Interviewer: The target is thioredoxin, with this sequence: MTIRNINDTNYKEAIDAKGVTLVDFTAPWCPPCKALNPILDDLDQKYGKSVQIIKINVDDSPEVTSAYGIMSMPTVMLFKDSKPVEKFVGLRSKDFYEGLITNYIK
The starting minibinder has this sequence: MRIEINVDGEIMEADDFDEAIEAVERAVRKGPPRFPRSGRWIYIEIRLPKEETGEVIPGYFMIRPEGDEDEEEFFRRLRRRVRRILEELQ

A model of the two together, with the target as the first chain:
């Protein structure tokens, strides 16, 4: 699976999906966001058939960034069946995100 | 608690949220943006330690004056945003 880059024009359809969607609010100028990239790539390789992982660049998506109250990067949100169920601010460990994913895809 | 703050490359430490907010404002005031409307972004990283795990949680954002915002309005918004981010990282 390939992690999709989503923006204001298509985020509603991307989030309005059955199952589990993990959303990374990110920016290219954000050093801890860059550290999250390989973590998400690993998680997509392992769980991509069971979780949709998408990225939203806050520089070009002010509507969705404002709608979910994103104040700093990285911020990771989890949606289950189109509803937000988790919001975690700041870079966390790979084990943290893996535990989150496995808890919701059961 | 030893909060680490980076404002445009200036690194500071603070022992609580109030000190962290004051440190950010003091650093920004050393080279304040123009008012109203500045083209210059100010880049801020906040690193919050978790005492129980030893894990340090970094959050990163940029800010500049918006619209016709004056100096007082800008610094009020900056302080509120830093506090909110600290609470969210916690």
């Amino acid at each position: 699976m390939t992690i999709r880059n989503i923006n204001d024009t298509n985020y509603k359809e991307a989030i309005d999906a059955k199952g589990v969607t993990l959303v990374d609010f990110t920016a290219p100028w954000c050093p801890p966001c860059k550290a999250l990239n390989p973590i998400l790539d690993d998680l997509d390789q392992k769980y991509g058939k069971s979780v949709q992982i998408i990225k939203i660049n806050v520089d070009d998506s002010p509507e969705v960034t404002s709608a979910y109250g994103i104040m700093s990067m990285p911020t990771v949100m989890l949606f289950k069946d189109s509803k937000p169920v988790e919001k975690f601010v700041g870079l966390r460990s790979k084990d943290f995100y893996e535990g989150l994913i496995t808890n919701y895809i059961k | 608690m030893r909060i680490e703050i980076n404002v445009d490359g200036e690194i500071m430490e603070a022992d609580d949220f109030d000190e962290a907010i004051e440190a950010v404002e003091r650093a920004v005031r050393k080279g304040p943006p123009r008012f109203p409307r500045s083209g210059r972004w100010i880049y801020i990283e906040i690193r919050l330690p978790k005492e129980e795990t030893g894990e340090v949680i970094p959050g990163y954002f940029m800010i500049r004056p918006e619209g016709d915002e004056d100096e007082e309005e800008f610094f009020r918004r900056l302080r509120r945003r830093v506090r909110r981010i600290l609470e969210e990282l916690q």
Structures and binding effects alike are computed, not measured: each effect is read from how a structure prediction model scores the interface, and whether any of these designs really binds is unknown. The first step joins three substitutions, I57V/Y60M/F61M. What do those binder residues touch beforehand?

Designer: All three sit on strand 4 of the binder. I57 lies against the target's G90 and R92, and F61 against its S72. Y60 covers the target's W29, C30, P31 and P32, while its backbone hydrogen-bonds with the backbone of M73. With the trio in place, predicted binding is far weaker, so the starting design remains the reference. The model offers no trustworthy placement for the new side chains. All three stay nonpolar, so a clash of polarity is not an obvious cause, and the step cannot say which change matters.

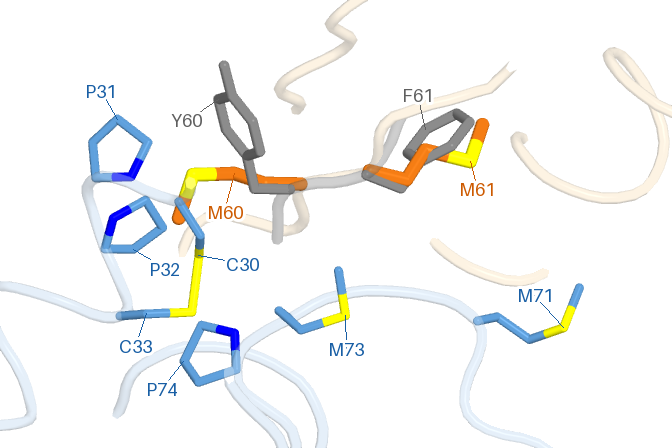
Y60M and F61M laid onto the earlier design's pose, near the target's C30, P31, M71 and M73, with old side chains gray, new ones orange and target residues blue. The close-ups each come from a single predicted structure, whose polar contacts are dashed; the text follows the consensus of the predictions, so the two can differ.

Interviewer: Next comes Y60K/I85F/E88D. What is at stake at each position?

Designer: Y60 has the contacts just described. I85, on helix 2, rests on the target's M71 and S72. E88, further along that helix, forms a salt bridge with the target's K87 and touches its V89. The combination ranks far worse, and the reference stands. No new contact can be read with confidence. One likely contributor is K60, which brings a positive charge to a largely nonpolar patch around W29 and the two prolines, though the other two substitutions could share the blame.

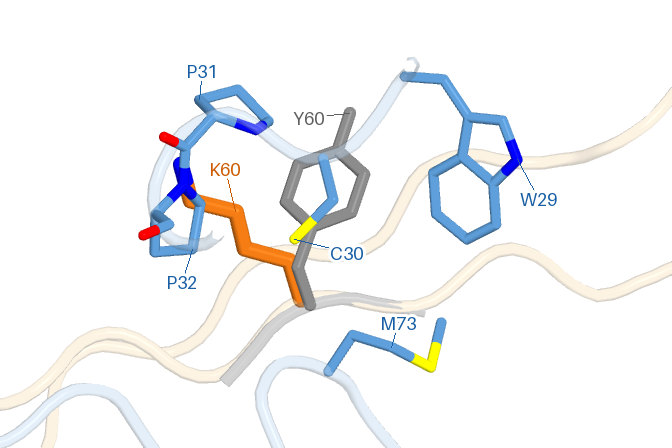
Y60K laid onto the earlier design's pose, facing the target's W29, C30, P31, P32 and M73.

Interviewer: The third step is I57T/Y60M/E88W. How do these differ from what they replace?

Designer: I57 touches the target's G90 and R92, Y60 the W29 and proline patch, and E88 both K87 and V89. T57 is smaller and more polar than isoleucine, M60 swaps an aromatic ring for a flexible chain, and W88 replaces an acid with a large aromatic. Together they are predicted to be severely damaging, and the reference is unchanged. The interface is not modelled reliably enough to list new contacts. The added polarity at 57 may contribute, but nothing here isolates it.

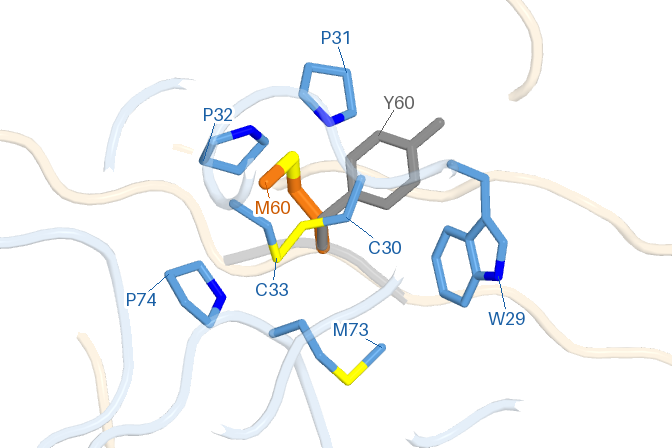
Y60M laid onto the earlier design's pose, beside the target's W29, C30, P31, P32 and M73.

Interviewer: Then I57V/M62L/L89T. Where do M62 and L89 sit?

Designer: M62 is on strand 4 and touches the target's W29. L89 is near the end of helix 2, against the target's V89, and I57 again meets G90 and R92. Predicted affinity decreases sharply with this set, which is not carried forward. The new contacts remain unresolved. L89T probably hurts, since threonine is smaller and more polar than leucine where the partner is a nonpolar valine. That is an inference from a three-part change, not a verdict on T89 alone.

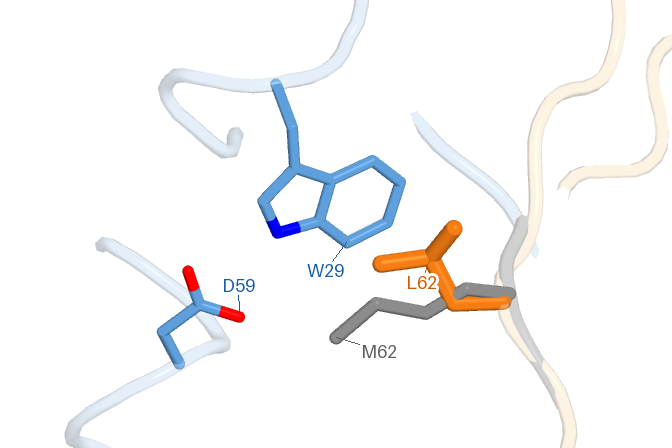
M62L laid onto the earlier design's pose, with the target's W29 and D59.

Interviewer: Step five is E45P/Y60F/E88Q. What does E45 do?

Designer: Rather little: from strand 3 it only grazes the target's P32. Y60 has its broad contact with W29, C30, P31 and P32, and E88 its salt bridge with K87 and its touch on V89. The triple ranks far worse, leaving the reference as it was, and again the modelled contacts are too uncertain to use. The likeliest culprit is P45, because proline has no backbone N–H to give and so tends to disturb a strand. F60 and Q88 are not cleared by that.

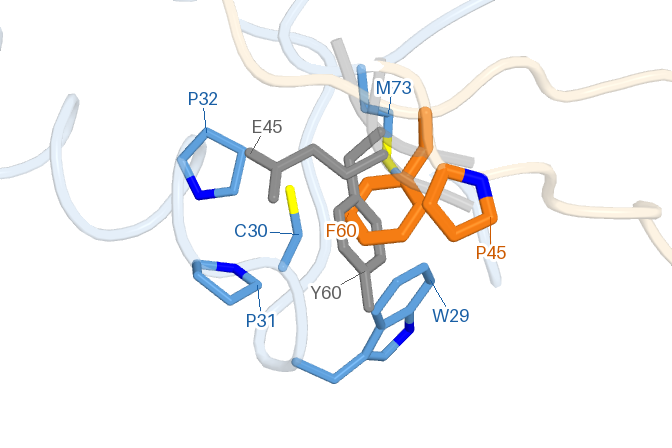
Y60F and E45P, near the target's W29, C30, P31, P32 and M73.

Interviewer: Now a single substitution, E72R, on helix 2. Does E72 touch thioredoxin?

Designer: Not steadily. It reverses a charge away from the modelled contacts. Even so, the variant ranks worse, a plain loss though not among the largest, and E72 is kept. R72 has no dependable placement either. The contacts don't explain this result.

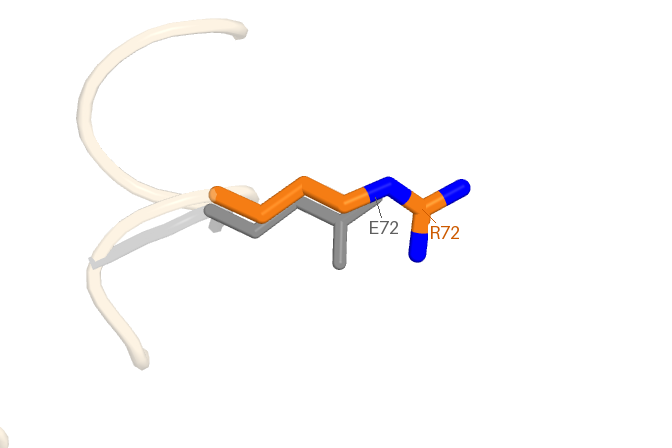
E72R on helix 2, with no target residue close enough to be drawn.

Interviewer: Step seven is Y60M by itself. What could change there?

Designer: Y60 lies over the target's W29, C30, P31 and P32, with its backbone bonded to that of M73. On its own, Y60M is predicted to be strongly advantageous, and it becomes the new reference. M60 still covers W29, C30 and P31 and keeps the backbone bond, but gives up P32. E88 also loses its salt bridge with K87, so that bridge seems dispensable in the prediction. A plausible reason is that methionine's flexible, nonpolar chain suits this patch better than a tyrosine carrying a polar hydroxyl. The earlier failures containing Y60M therefore can't be pinned on M60 alone.

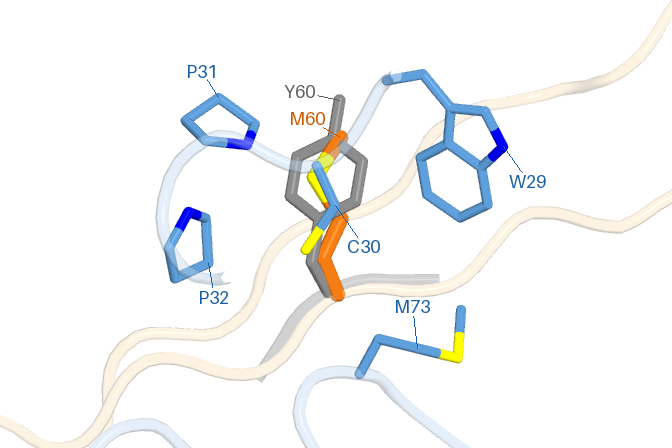
Y60M, beside the target's W29, C30, P31, P32 and M73.

Interviewer: With M60 in the reference, Y43F/I57V/F61M follows. What does Y43 contribute?

Designer: Y43, on strand 3, touches the target's W29. I57 meets G90 and R92, and F61 meets S72. Made together, the three changes leave predicted binding far weaker, and the reference keeps M60 with everything else as before. No contact of the new residues is predicted with confidence. Each substitution is modest and keeps a nonpolar character, so the contacts give no clear reason.

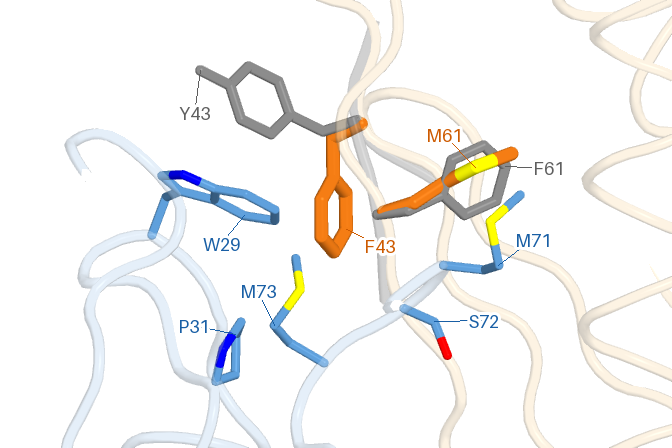
F61M and Y43F laid onto the earlier design's pose, with the target's W29, P31, M71, S72 and M73.

Interviewer: The next step is I11K/M60Y/I85F, which puts tyrosine back at 60. What else moves?

Designer: I11, on strand 2, has no steady contact with the target. M60 covers W29, C30 and P31, and I85 rests on M71 and S72. The set ranks worse, so M60 stays. This time the interface is readable: Y60 regains P32, F85 touches S72 and V89 instead of M71 and S72, and K11 still touches nothing steadily. There are even new hydrogen bonds, from R81 and E88 to the target's S72 and from the backbone of L89 to R92. More contacts, then, don't guarantee a better prediction. The return of tyrosine's polar hydroxyl is one possible cost.

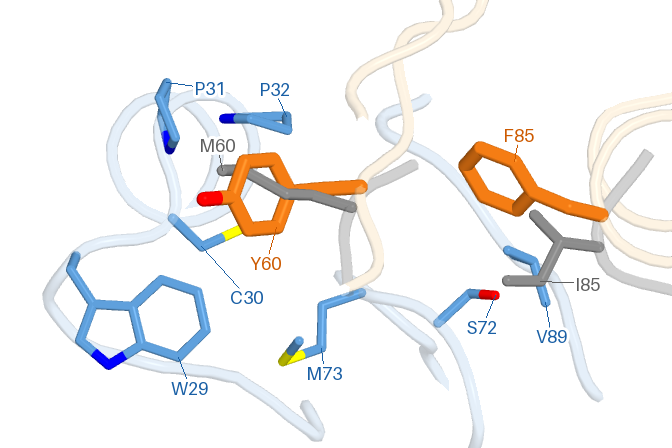
M60Y and I85F, near the target's W29, P31, P32, S72, M73 and V89.

Interviewer: Then K50N/F61M/I85F. Is K50 part of the interface?

Designer: No, K50 sits on strand 3 without a steady target contact. F61 touches the target's S72, and I85 touches M71 and S72. Here the prediction improves: the triple ranks better, a plain gain, and all three substitutions enter the reference. M61 merely brushes M71 and S72, F85 rests on S72, and N50 remains out of contact. The binder's R84 also no longer crowds the target's K87, and easing that repulsion between two positive charges may help. No single substitution earns the credit.

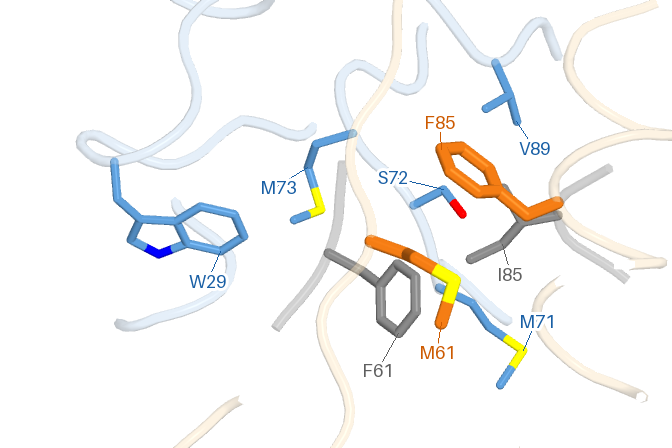
I85F and F61M, with the target's W29, M71, S72, M73 and V89.

Interviewer: Step eleven is E13V/G31V/Y43F. What do these three touch?

Designer: Only Y43 touches the target, at W29. E13 on strand 2 and G31 in a loop have no steady contact. Predicted binding is essentially unchanged, and the reference is retained. F43 still touches W29, while M61 now settles more firmly on S72. The likely reading is that the aromatic ring matters more at 43 than the hydroxyl, so Y43F looks an unlikely sole cause of the earlier collapse that included it.

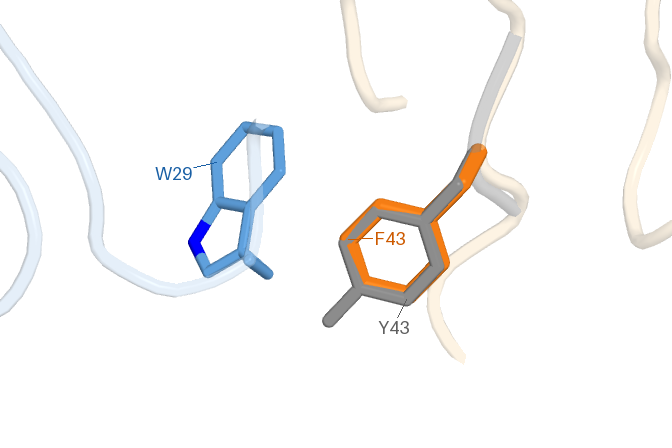
Y43F, against the target's W29.

Interviewer: G59E/R84D/F85A comes next. What are the starting contacts?

Designer: G59, on strand 4, just skims the target's P32, M73 and G90. On helix 2, R84 touches M71 and F85 touches S72. This combination is predicted to be badly damaging, and none of it is kept. The new contacts can't be trusted. A probable factor is E59, which puts a charged side chain where glycine has none, close to the target surface. The loss of bulk in F85A and the charge reversal in R84D may matter too.

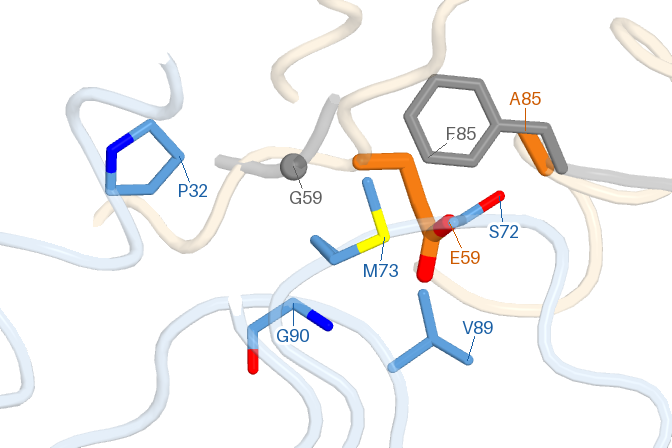
G59E and F85A laid onto the earlier design's pose, with the target's P32, S72, M73, V89 and G90.

Interviewer: I57V now appears alone. What does it alter?

Designer: It trims a little nonpolar bulk from a residue touching the target's G90 and R92. The substitution is predicted to be tolerated, with no real change in rank, and the reference keeps I57. V57 touches the same two residues, presumably because valine is nearly as large and just as nonpolar. I57V alone therefore seems unlikely to account for the earlier failed combinations.

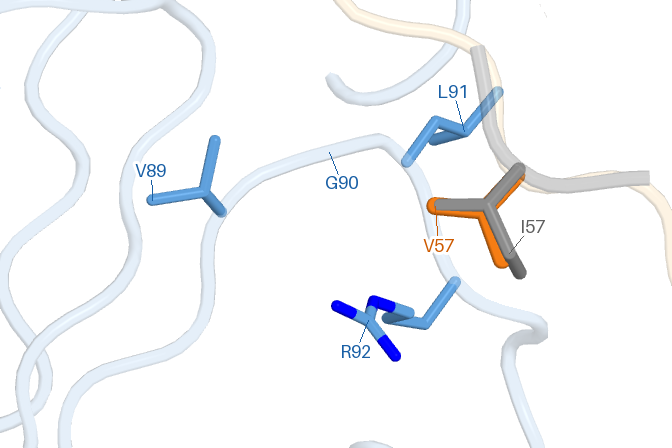
I57V, near the target's V89, G90, L91 and R92.

Interviewer: And F75Y, on helix 2?

Designer: F75 has no steady contact with the target, and the substitution adds a hydroxyl to its ring. Predicted affinity stays about level, so F75 remains. Y75 makes no steady contact either, which fits the flat result.

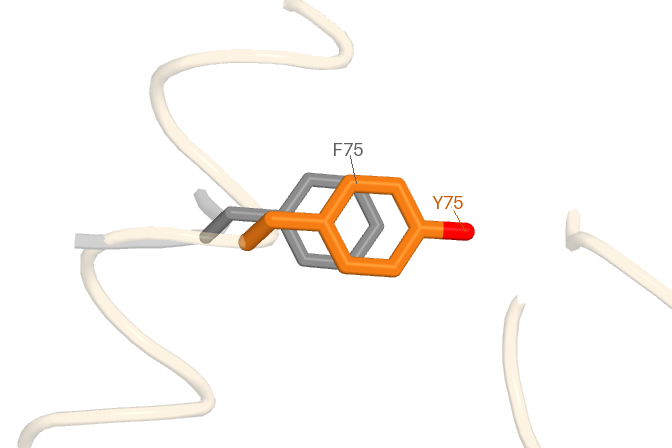
F75Y on helix 2, with no target residue near enough to be drawn.

Interviewer: I11K returns, this time unaccompanied. What is its setting?

Designer: I11 sits on strand 2, without steady target contact, and lysine makes it charged. The variant ranks level with the reference, which stays put. K11 also stays clear of the target, so its charge probably meets little there. That makes I11K a weak suspect for the earlier loss it shared with M60Y and I85F.

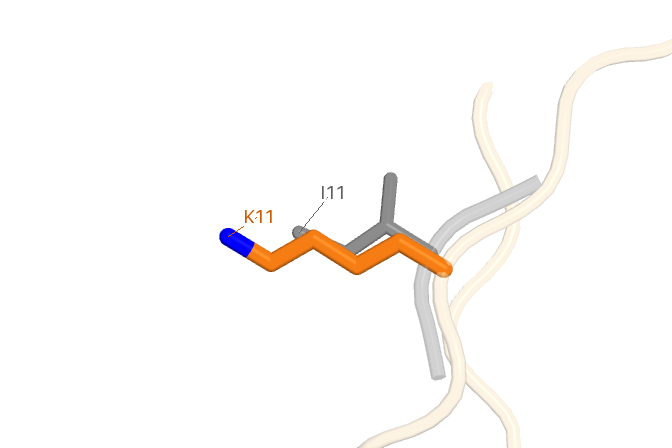
I11K on strand 2, with no target residue near enough to be drawn.

Interviewer: The following step is M60Q/L89Q/Q90M. What do the old residues hold?

Designer: M60 covers the target's W29, C30 and P31, L89 touches its V89, and Q90, in the loop after helix 2, lightly meets R92. Predicted affinity decreases greatly, and the reference is untouched. No reliable contacts emerge for the new residues. Two nonpolar side chains become polar amides against nonpolar neighbors, a likely cost, though the step doesn't separate position 60 from 89 or 90.

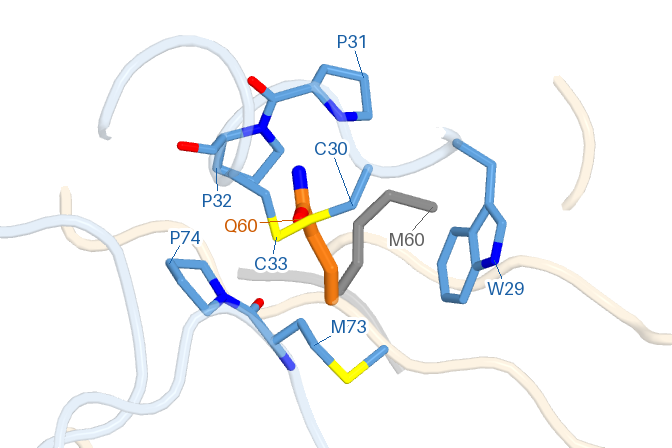
M60Q laid onto the earlier design's pose, with the target's W29, C30, P31, P32 and M73.

Interviewer: M60Y is next, with nothing alongside it. What does it test?

Designer: It tests whether methionine still matters after the later changes. M60 touches W29, C30 and P31. With tyrosine the design ranks worse, so M60 holds its place. Y60 keeps those contacts and the backbone bond to M73, and adds P32, but R84 again comes near the like-charged K87. That renewed repulsion may be part of the cost. This substitution stands alone, so the preference for M60 over Y60 is now seen in two backgrounds.

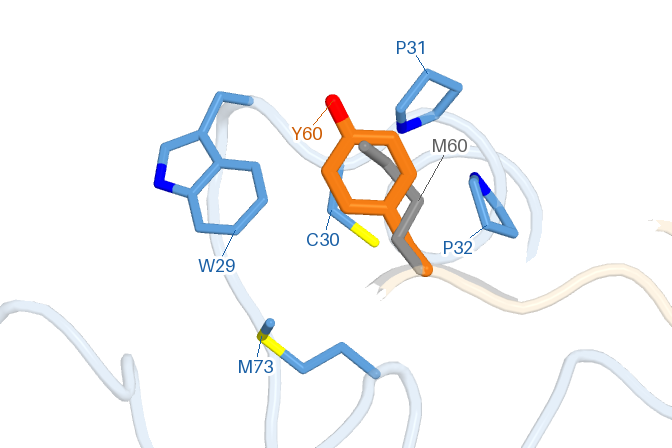
M60Y, beside the target's W29, C30, P31, P32 and M73.

Interviewer: What about E13V alone?

Designer: E13 lies on strand 2 with no steady target contact, and valine removes its charge. The change is predicted to be neutral, and E13 stays in the reference. V13 gains no steady contact, consistent with a position that has little direct say in binding.

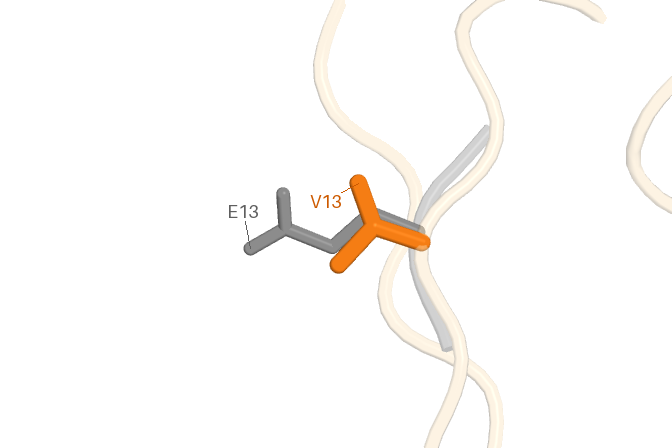
E13V on strand 2, with no target residue near enough to be drawn.

Interviewer: And G31V alone?

Designer: G31 is in a loop, away from steady target contact, and valine adds a small nonpolar side chain. Predicted binding holds steady, so the reference keeps G31. V31 doesn't reach the target either, which probably explains the lack of effect.

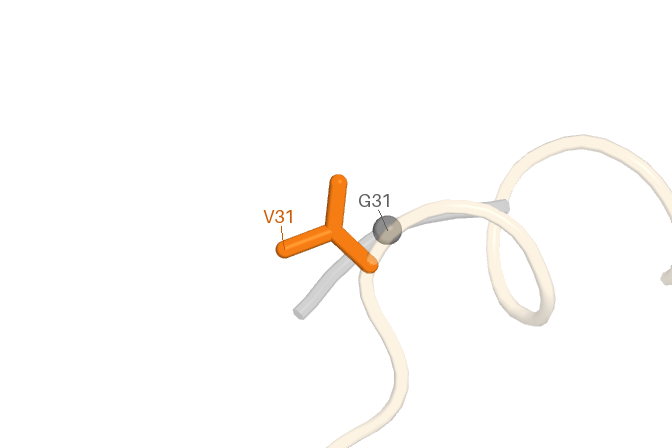
G31V in its loop, with no target residue near enough to be drawn.

Interviewer: Which design finishes as the best, then?

Designer: The reference from the K50N/F61M/I85F step, which also carries Y60M. It ranks far better than the starting design, and its interface is predicted with confidence. Its sequence is: MRIEINVDGEIMEADDFDEAIEAVERAVRKGPPRFPRSGRWIYIEIRLPNEETGEVIPGMMMIRPEGDEDEEEFFRRLRRRVRRFLEELQ

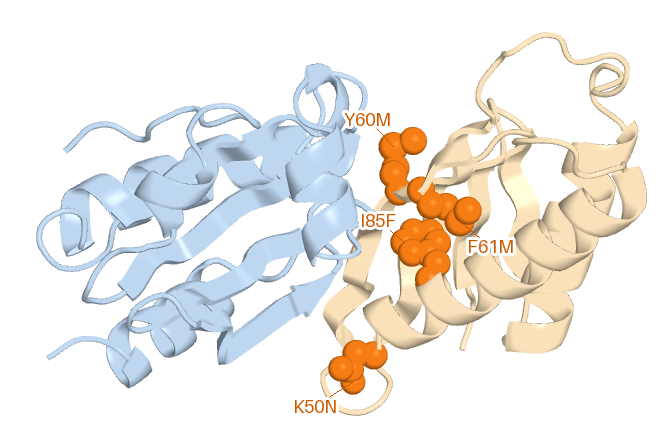
The whole final complex, with thioredoxin pale blue, the binder pale orange and the side chains that differ from the start as orange spheres.

Interviewer: What does this target want from a binder?

Designer: The predictions favor a mostly nonpolar strand 4 and helix 2 laid across thioredoxin's W29 to P32, M71 to M73 and V89 to R92. Position 60 is the clearest lesson: a flexible, nonpolar methionine is preferred to tyrosine, while lysine and glutamine appear only in failed combinations. At 43 an aromatic ring on W29 suffices, with or without its hydroxyl. At 57, isoleucine and valine serve equally, while threonine is doubtful.

Phenylalanine at 85 and methionine at 61 belong to the best design, but their separate merits are unresolved. Leucine at 89 suits the target's V89, and both polar replacements fall in failed sets. E88 can lose its salt bridge without harm, yet every replacement there sits in a failed combination, so keeping it is the cautious choice.

The predictions advise against placing charge or polar groups in the W29 and proline patch, and they give reason for caution over proline at 45 and a side chain at 59. Positions 11, 13, 31 and 75 tolerate the single changes tried, but E72R shows that a residue without contacts can still matter. Nor is a longer list of contacts a safe guide: tyrosine at 60 touches more of the target than methionine and still ranks worse.